The surface covered by the binder consisted mainly of two helical stretches and the loop between them, where charged side chains lay among exposed leucines. It belonged to a DUF4351 domain-containing protein from an unclassified Synechocystis, and the binder was a nanobody.

The target sequence, possibly a single domain of the protein, was: MLQGIERGQKSLLLKQIRHRFGELNAVNLSRIDILTVPQLEQLGEVLLDCSDFAELEQWLAAQSETPERKI

The starting nanobody was: QVQLQESGGGLVQPGGSLRLSCAASGTDFDFDLVGWYRQAPGKERELVASIEDYSSISYAESVEGRFTISRDNVKNTLYLQMNSLKPEDTAMYYCRDFLSSSWGQGTQVTVSS

Predicted complex (target, then binder):
Amino acid sequence: MLQGIERGQKSLLLKQIRHRFGELNAVNLSRIDILTVPQLEQLGEVLLDCSDFAELEQWLAAQSETPERKI
Amino acid sequence: QVQLQESGGGLVQPGGSLRLSCAASGTDFDFDLVGWYRQAPGKERELVASIEDYSSISYAESVEGRFTISRDNVKNTLYLQMNSLKPEDTAMYYCRDFLSSSWGQGTQVTVSS
């Protein structure tokens, strides 16, 4: 169940981003790939609200700046 | 559940070449968006190359021009051709299926004189 939800969210979000902004570079693609389910939900809201790719990139970078590892 | 198995790693001198392979199997496999990550000791995994469909390929800037990702959809196999290898390419290399969130076990690449 949760795996299917994550797959659906990630697939849809990637298609929407590519449609609006074109191809993602490796850094931004990896930032999206590793998002948790709550972060993917947040990305959906950010994507609806953002005006340009720079705003989206800033949000993605902010998710990566807090390296909360489960060490 | 998807299973990914990497191979082709090894020890190579600077300037050398290696070709990595990732064999995919499983009943839920969807090879639509796949790629290679690497992780050097003490660092986070970084995406090295990805391929979506037949036309959407991304490379990390540090490997562009030296690495080539490809896939064989008949064999369900993902490849990474690595040329002009440098010591900074030393890492464990992992195959990744983005949509199933699956990782392989990793294959070690060591570039050392």

No experiment supported the structures or binding outcomes described here; all were computed predictions. Numbering is sequential along each chain, not by an antibody scheme, and residues belong to the binder unless assigned to the target.

At the outset, Asp30 in the first binding loop, CDR1, formed a salt bridge with target Arg7, and Glu52 in CDR2 formed one with target Arg18. CDR3 lay against target Lys10, Ser11 and Asp33. From the framework, Tyr37 hydrogen-bonded to target Asp33, while Leu47 rested on target Ala26, Leu29 and Ser30. Each variant was made from, and compared with, the best design so far, called the working design.

The first variant carried leucine in place of Glu52, methionine in place of Ser58 and tryptophan in place of Phe98. Its predicted engagement of the target waned sharply. Besides the Glu52 salt bridge, the original residues had supplied hydrogen bonds from Ser58 to the backbone of target Leu24 and from the Phe98 backbone to target Lys10. The variant could not be placed reliably, and no single replacement could be blamed.

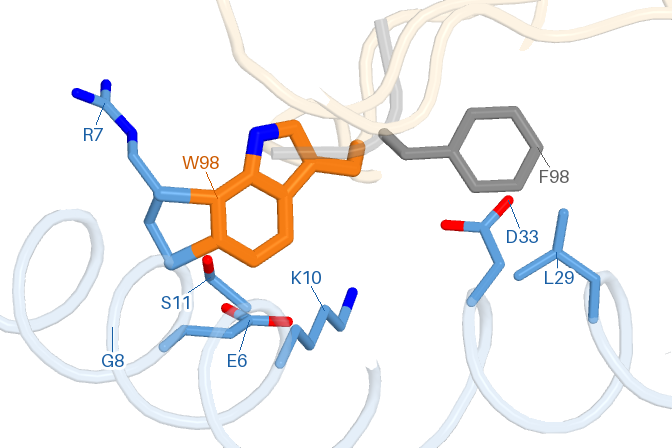
Tryptophan (orange) in place of Phe98 (gray), with target residues in blue, including Lys10, Leu29 and Asp33. In every panel, a dashed line is a polar contact in that particular model; the text follows the consensus of the predictions, so the two can differ.

With threonine in place of Arg96, the nanobody ended up a far weaker binder in the prediction. This CDR3 arginine had formed a salt bridge with target Asp33, despite lying near the positive charge of target Lys10. No dependable complex emerged, plausibly because a short, neutral side chain could not reproduce that pairing.

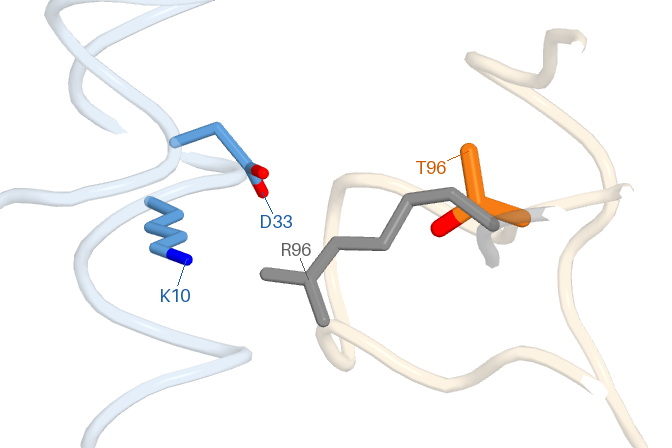
Threonine in place of Arg96, with target Lys10 and Asp33.

Alanine in place of Glu52 pushed predicted binding essentially nowhere. The CDR2 salt bridge to target Arg18 gave way to a marginal contact, which suggested that it had contributed little overall. Exposed charge pairs often barely repay the cost of displacing water. The working design kept its glutamate.

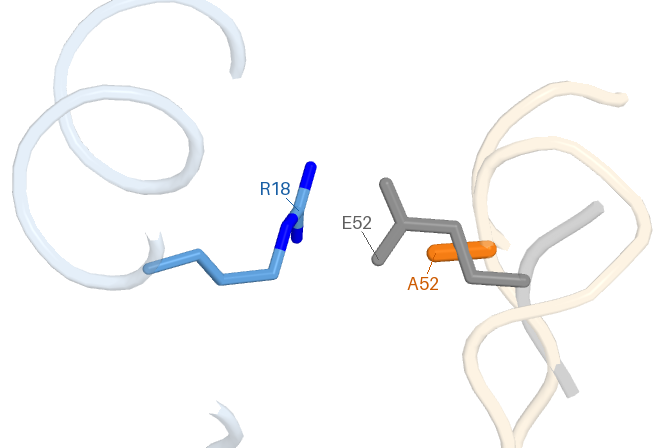
Alanine in place of Glu52, with target Arg18.

Against the target, the variant with asparagine in place of Arg96 was predicted to perform far worse than the working design. Its position on the target was uncertain. Asparagine can donate hydrogen bonds but lacks the reach and charge of arginine, so polarity alone seemed insufficient opposite target Asp33.

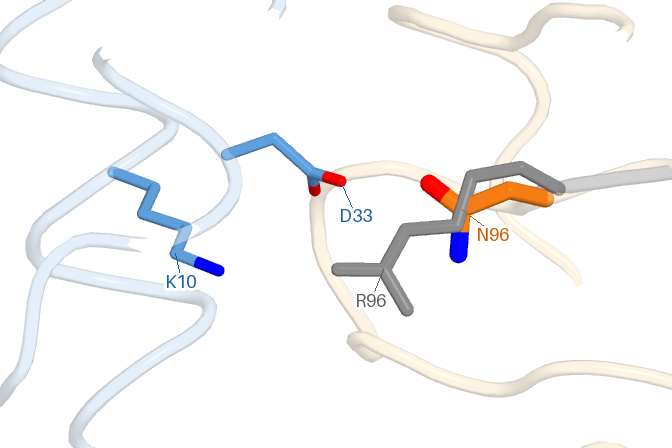
Asparagine in place of Arg96, with target Lys10 and Asp33.

For valine in place of Ser58, the model expected binding to rise. The CDR2 serine had hydrogen-bonded to the backbone of target Leu24, whereas valine settled against target Asn25, Ala26 and Leu29. Covering this largely nonpolar patch, where the loop entered a helix, was apparently worth more than the hydrogen bond. This variant became the working design.

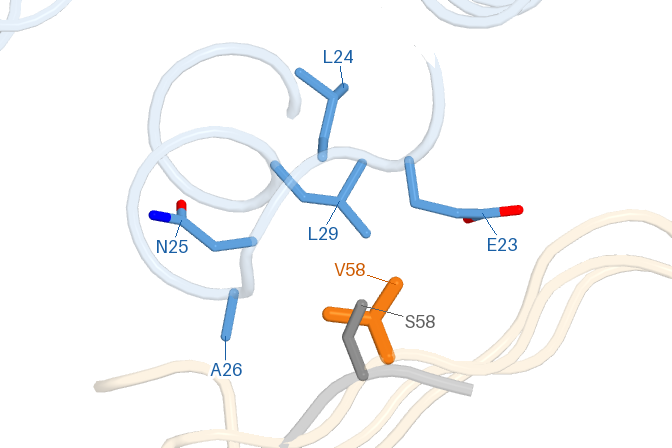
Valine in place of Ser58, with target Leu24, Asn25, Ala26 and Leu29.

With threonine in place of Asp30 and tryptophan in place of Phe98, modelled engagement of the target waned greatly. The CDR1 salt bridge to target Arg7 became a hydrogen bond, and Asp32 came to rest against that arginine. Tryptophan touched target Lys10, Leu14, Leu29 and Asp33 and hydrogen-bonded to the last, but the backbone bond to target Lys10 disappeared. Leu99 also lost its hold on target Lys10 and Ser11, and Ser101 its bond to target Glu6. The larger ring may have dislodged CDR3, although its effect was not separated from that of threonine.

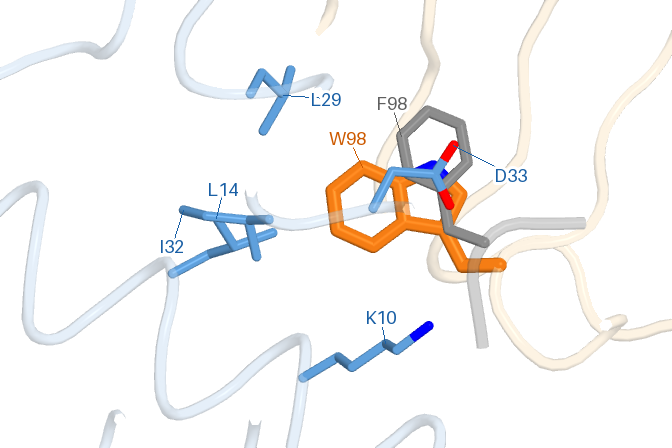
Tryptophan in place of Phe98, with the old binder laid onto the new pose beside target Lys10, Leu14, Leu29 and Asp33.

Given isoleucine in place of Phe98 and glycine in place of Ser101, the nanobody ended up a stronger predicted binder. Isoleucine no longer reached target Leu29, but preserved the backbone bond to target Lys10 and the contact with target Asp33. Glycine gave up the serine's hydrogen bonds to target Glu6 and Lys10. These contacts did not explain the gain. Both CDR3 replacements were carried forward.

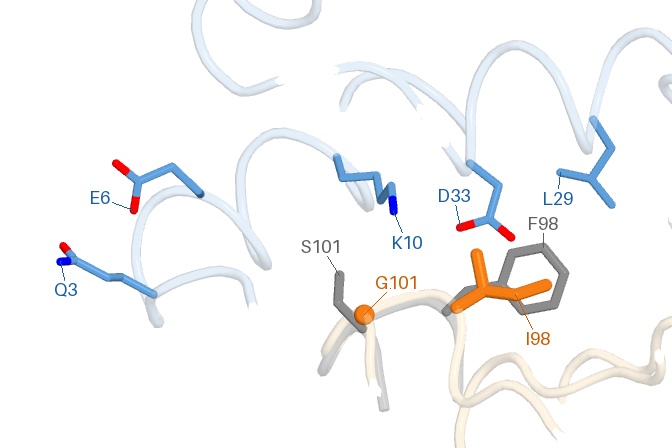
Isoleucine in place of Phe98 and glycine in place of Ser101, with target Glu6, Lys10, Leu29 and Asp33.

Tyrosine in place of Arg96, glutamine in place of Ser100 and arginine in place of Ser102 together pushed computed binding steeply downward. Ser100 had only grazed target Arg7, and Ser102 had had no lasting partner, whereas Arg96 had held both the side chain and the backbone of target Asp33. Losing that grip was the likeliest cause, though there was no trustworthy structure to confirm it.

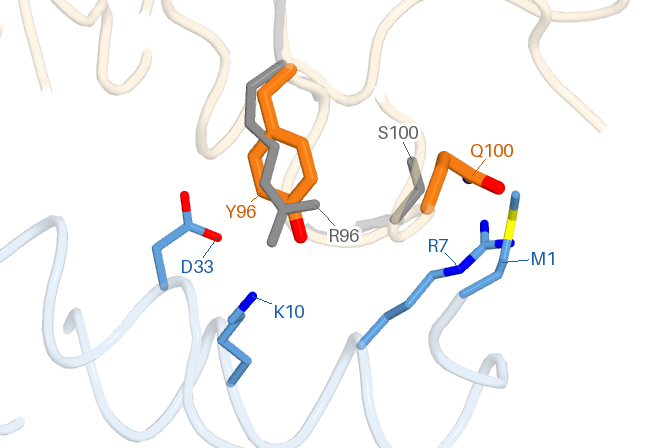
Tyrosine in place of Arg96 and glutamine in place of Ser100, laid onto the earlier design's pose beside target Met1, Arg7, Lys10 and Asp33.

The variant with valine in place of Leu99 was expected to perform worse against the target than the working design. Leucine had extended from CDR3 to target Lys10 and Ser11, while valine met target Arg7 instead. Both side chains are hydrophobic, so the difference probably lay in length and shape. Leucine was retained.

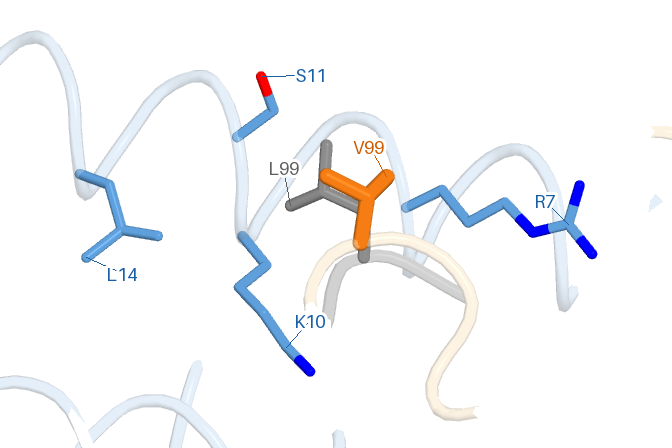
Valine in place of Leu99, with target Arg7, Lys10, Ser11 and Leu14.

For arginine in place of Ser50 and tyrosine in place of Ser102, the model expected binding to fall a long way. Ser50 in CDR2 had just brushed target Leu29, and Ser102 had made no persistent contact. No convincing arrangement was found for the variant. A long, charged side chain may have fitted poorly beside the target leucine, but the tyrosine could also have contributed.

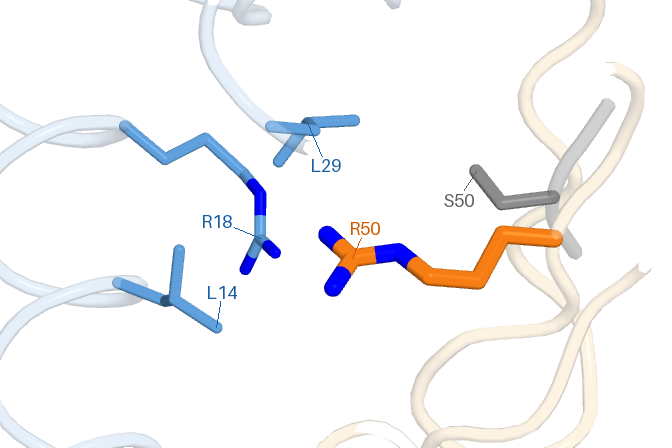
Arginine in place of Ser50, with target Leu14, Arg18 and Leu29.

Threonine in place of Arg96 was then tried in the current working design, and predicted engagement again waned severely. The arginine's salt bridge and backbone hydrogen bond to target Asp33 were removed, and the binder had no well-defined placement. The replacements adopted at positions 58, 98 and 101 evidently could not compensate.

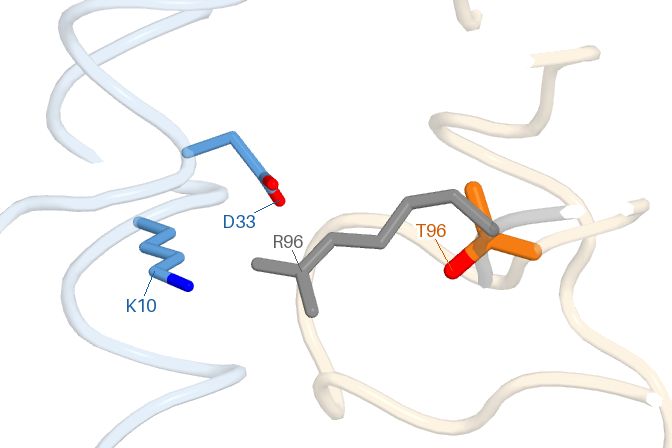
Threonine in place of Arg96, shown alongside target Lys10 and Asp33.

With threonine in place of Ser50 and alanine in place of Leu99, the nanobody ended up a weaker binder in the model. Threonine made fuller contact with target Leu29, as did Val58. Alanine, however, traded target Lys10 and Ser11 for target Arg7, just as valine had. Shortening residue 99 probably outweighed any benefit in CDR2, and neither replacement was kept.

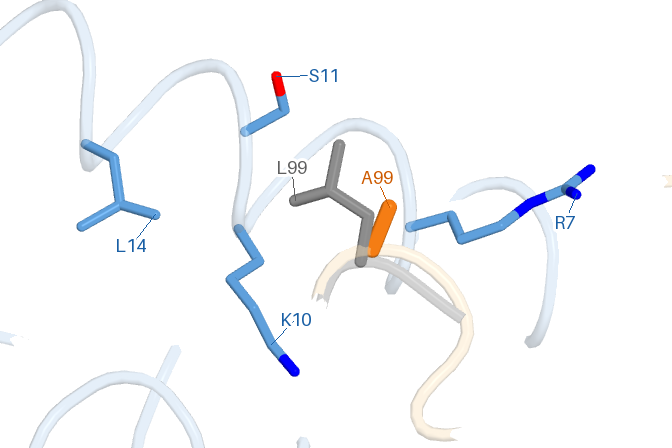
Alanine in place of Leu99, with target Arg7, Lys10, Ser11 and Leu14.

Serine in place of Asp28, together with histidine in place of Ser50, pushed predicted binding far downward. Asp28 in CDR1 had only skimmed target Arg7, and Ser50 target Leu29, yet the variant yielded no credible complex. Crowding at position 50 would fit both this result and the one with arginine, although neither replacement was tested alone.

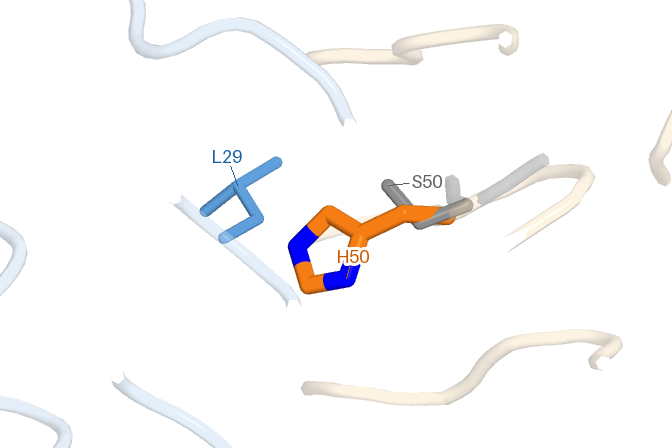
Histidine in place of Ser50, with target Leu29.

Against the target, the variant with isoleucine in place of Arg96 and serine in place of Ile98 was computed to perform far worse than the working design. Both original residues had contacted target Asp33, and no secure binding geometry remained. Loss of the arginine could have accounted for this by itself, so little could be concluded about serine at position 98.

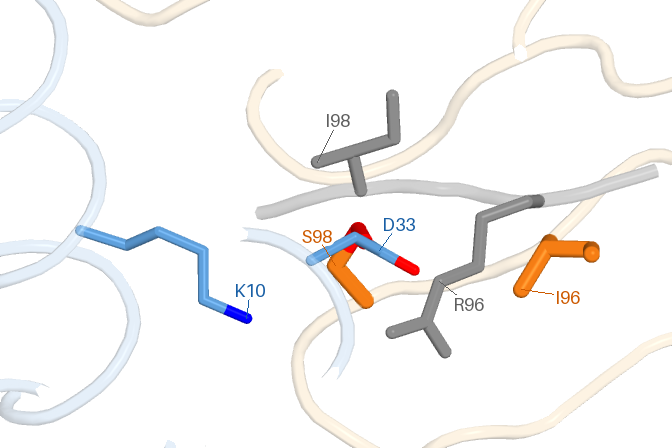
Isoleucine in place of Arg96 and serine in place of Ile98, with target Lys10 and Asp33.

For tyrosine in place of Leu33, leucine in place of Glu52 and isoleucine in place of Val58, the model expected binding to rise. The CDR1 tyrosine lay against target Leu14, which leucine had scarcely reached. Leu52 rested on target Arg18 and Leu29, while neighbouring Asp53 took over the salt bridge to that arginine. Ile58 kept valine's contacts with target Asn25 and Ala26, and Leu47 drew away from target Ser30. The gain may have come from adding nonpolar contact while preserving a charge pair, but could not be assigned to one replacement. All three entered the working design.

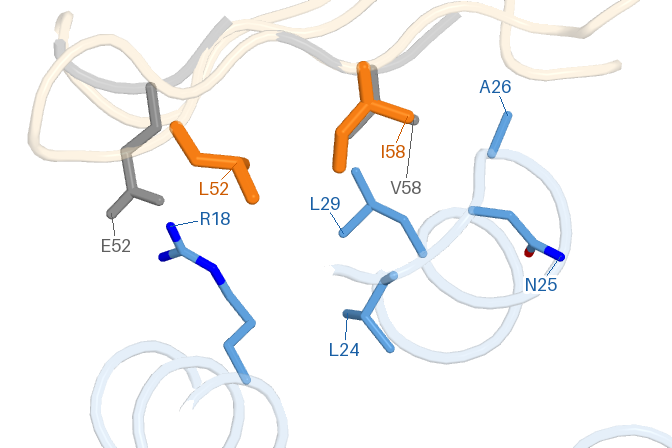
Isoleucine in place of Val58 and leucine in place of Glu52, with target Arg18, Asn25, Ala26 and Leu29.

With glycine in place of Ser56 and threonine in place of Leu99, predicted engagement of the target waned. Glycine lacked the hydroxyl of the CDR2 serine, and the hydrogen bond to target Glu23 dwindled to faint contact with that residue and target Arg18. Threonine, like the other short residues at position 99, met target Arg7 instead of target Lys10 and Ser11. Either loss could have mattered, and the variant was set aside.

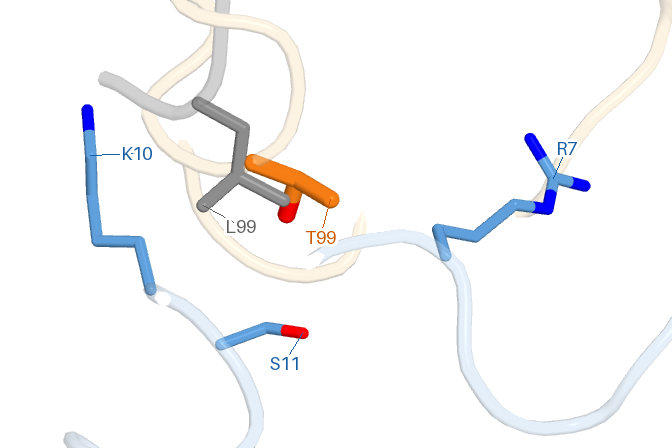
Threonine in place of Leu99, with target Arg7, Lys10 and Ser11.

Given methionine in place of Val34, the nanobody ended up with about the same predicted binding as the working design. Neither side chain at this CDR1 position made sustained contact with the target. Leu47 regained target Ser30 and Arg96 added packing against target Asp33, without evident benefit. Valine stayed.

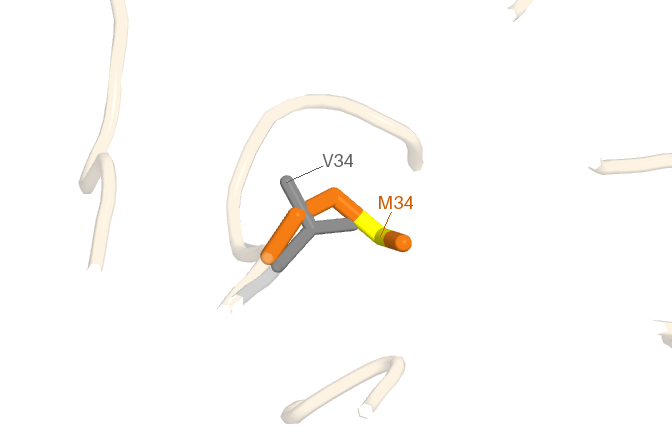
Methionine in place of Val34, with no target residue near enough to be drawn.

Lysine in place of Asp53 and asparagine in place of Arg96 pushed expected binding sharply downward. The replacements removed the salt-bridge partners of target Arg18 and Asp33, and the complex could not be modelled with confidence. Lysine may have been repelled by the target arginine, but asparagine at position 96 had already been highly damaging alone.

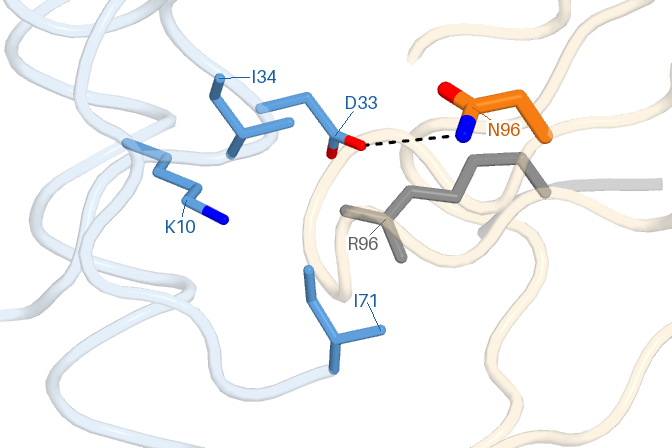
Asparagine in place of Arg96, with target Lys10, Asp33, Ile34 and Ile71.

The best design overall therefore carried tyrosine in place of Leu33, leucine in place of Glu52, isoleucine in place of both Ser58 and Phe98, and glycine in place of Ser101. It was predicted to bind far better than the starting nanobody, through a confidently modelled interface.

Its sequence was: QVQLQESGGGLVQPGGSLRLSCAASGTDFDFDYVGWYRQAPGKERELVASILDYSSIIYAESVEGRFTISRDNVKNTLYLQMNSLKPEDTAMYYCRDILSGSWGQGTQVTVSS

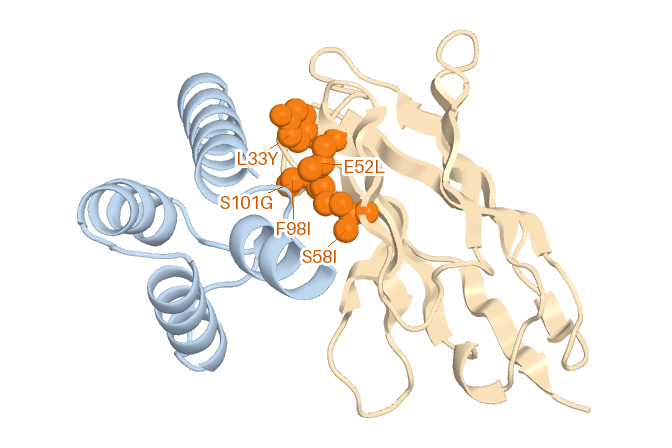
The whole final complex, with the target in pale blue, the binder in pale orange and the side chains that differed from the start as orange spheres.

In this complex, Asp28 supplied the salt bridge to target Arg7, the Ser100 backbone hydrogen-bonded to that of target Leu2, and framework Trp103 lay against target Ile71. Tyr37 and Leu47 still covered the target helix running through Ala26, Leu29, Ser30 and Asp33.

Above all, the predictions favored arginine at position 96, opposite target Asp33, since every variant lacking it fared far worse. They also favored leucine at 99, long enough to reach target Lys10 and Ser11, and a branched nonpolar residue at 58, against target Asn25 and Ala26. Evidence from combined replacements supported isoleucine at 98 with its backbone bond intact, tyrosine at 33 over target Leu14, leucine at 52 beside an acidic residue 53 facing target Arg18, and serine at 56 for target Glu23. The predictions argued against a neutral residue at 96 or a shorter one at 99 and, less certainly, against bulky side chains at 50, tryptophan at 98 and a positive charge at 53.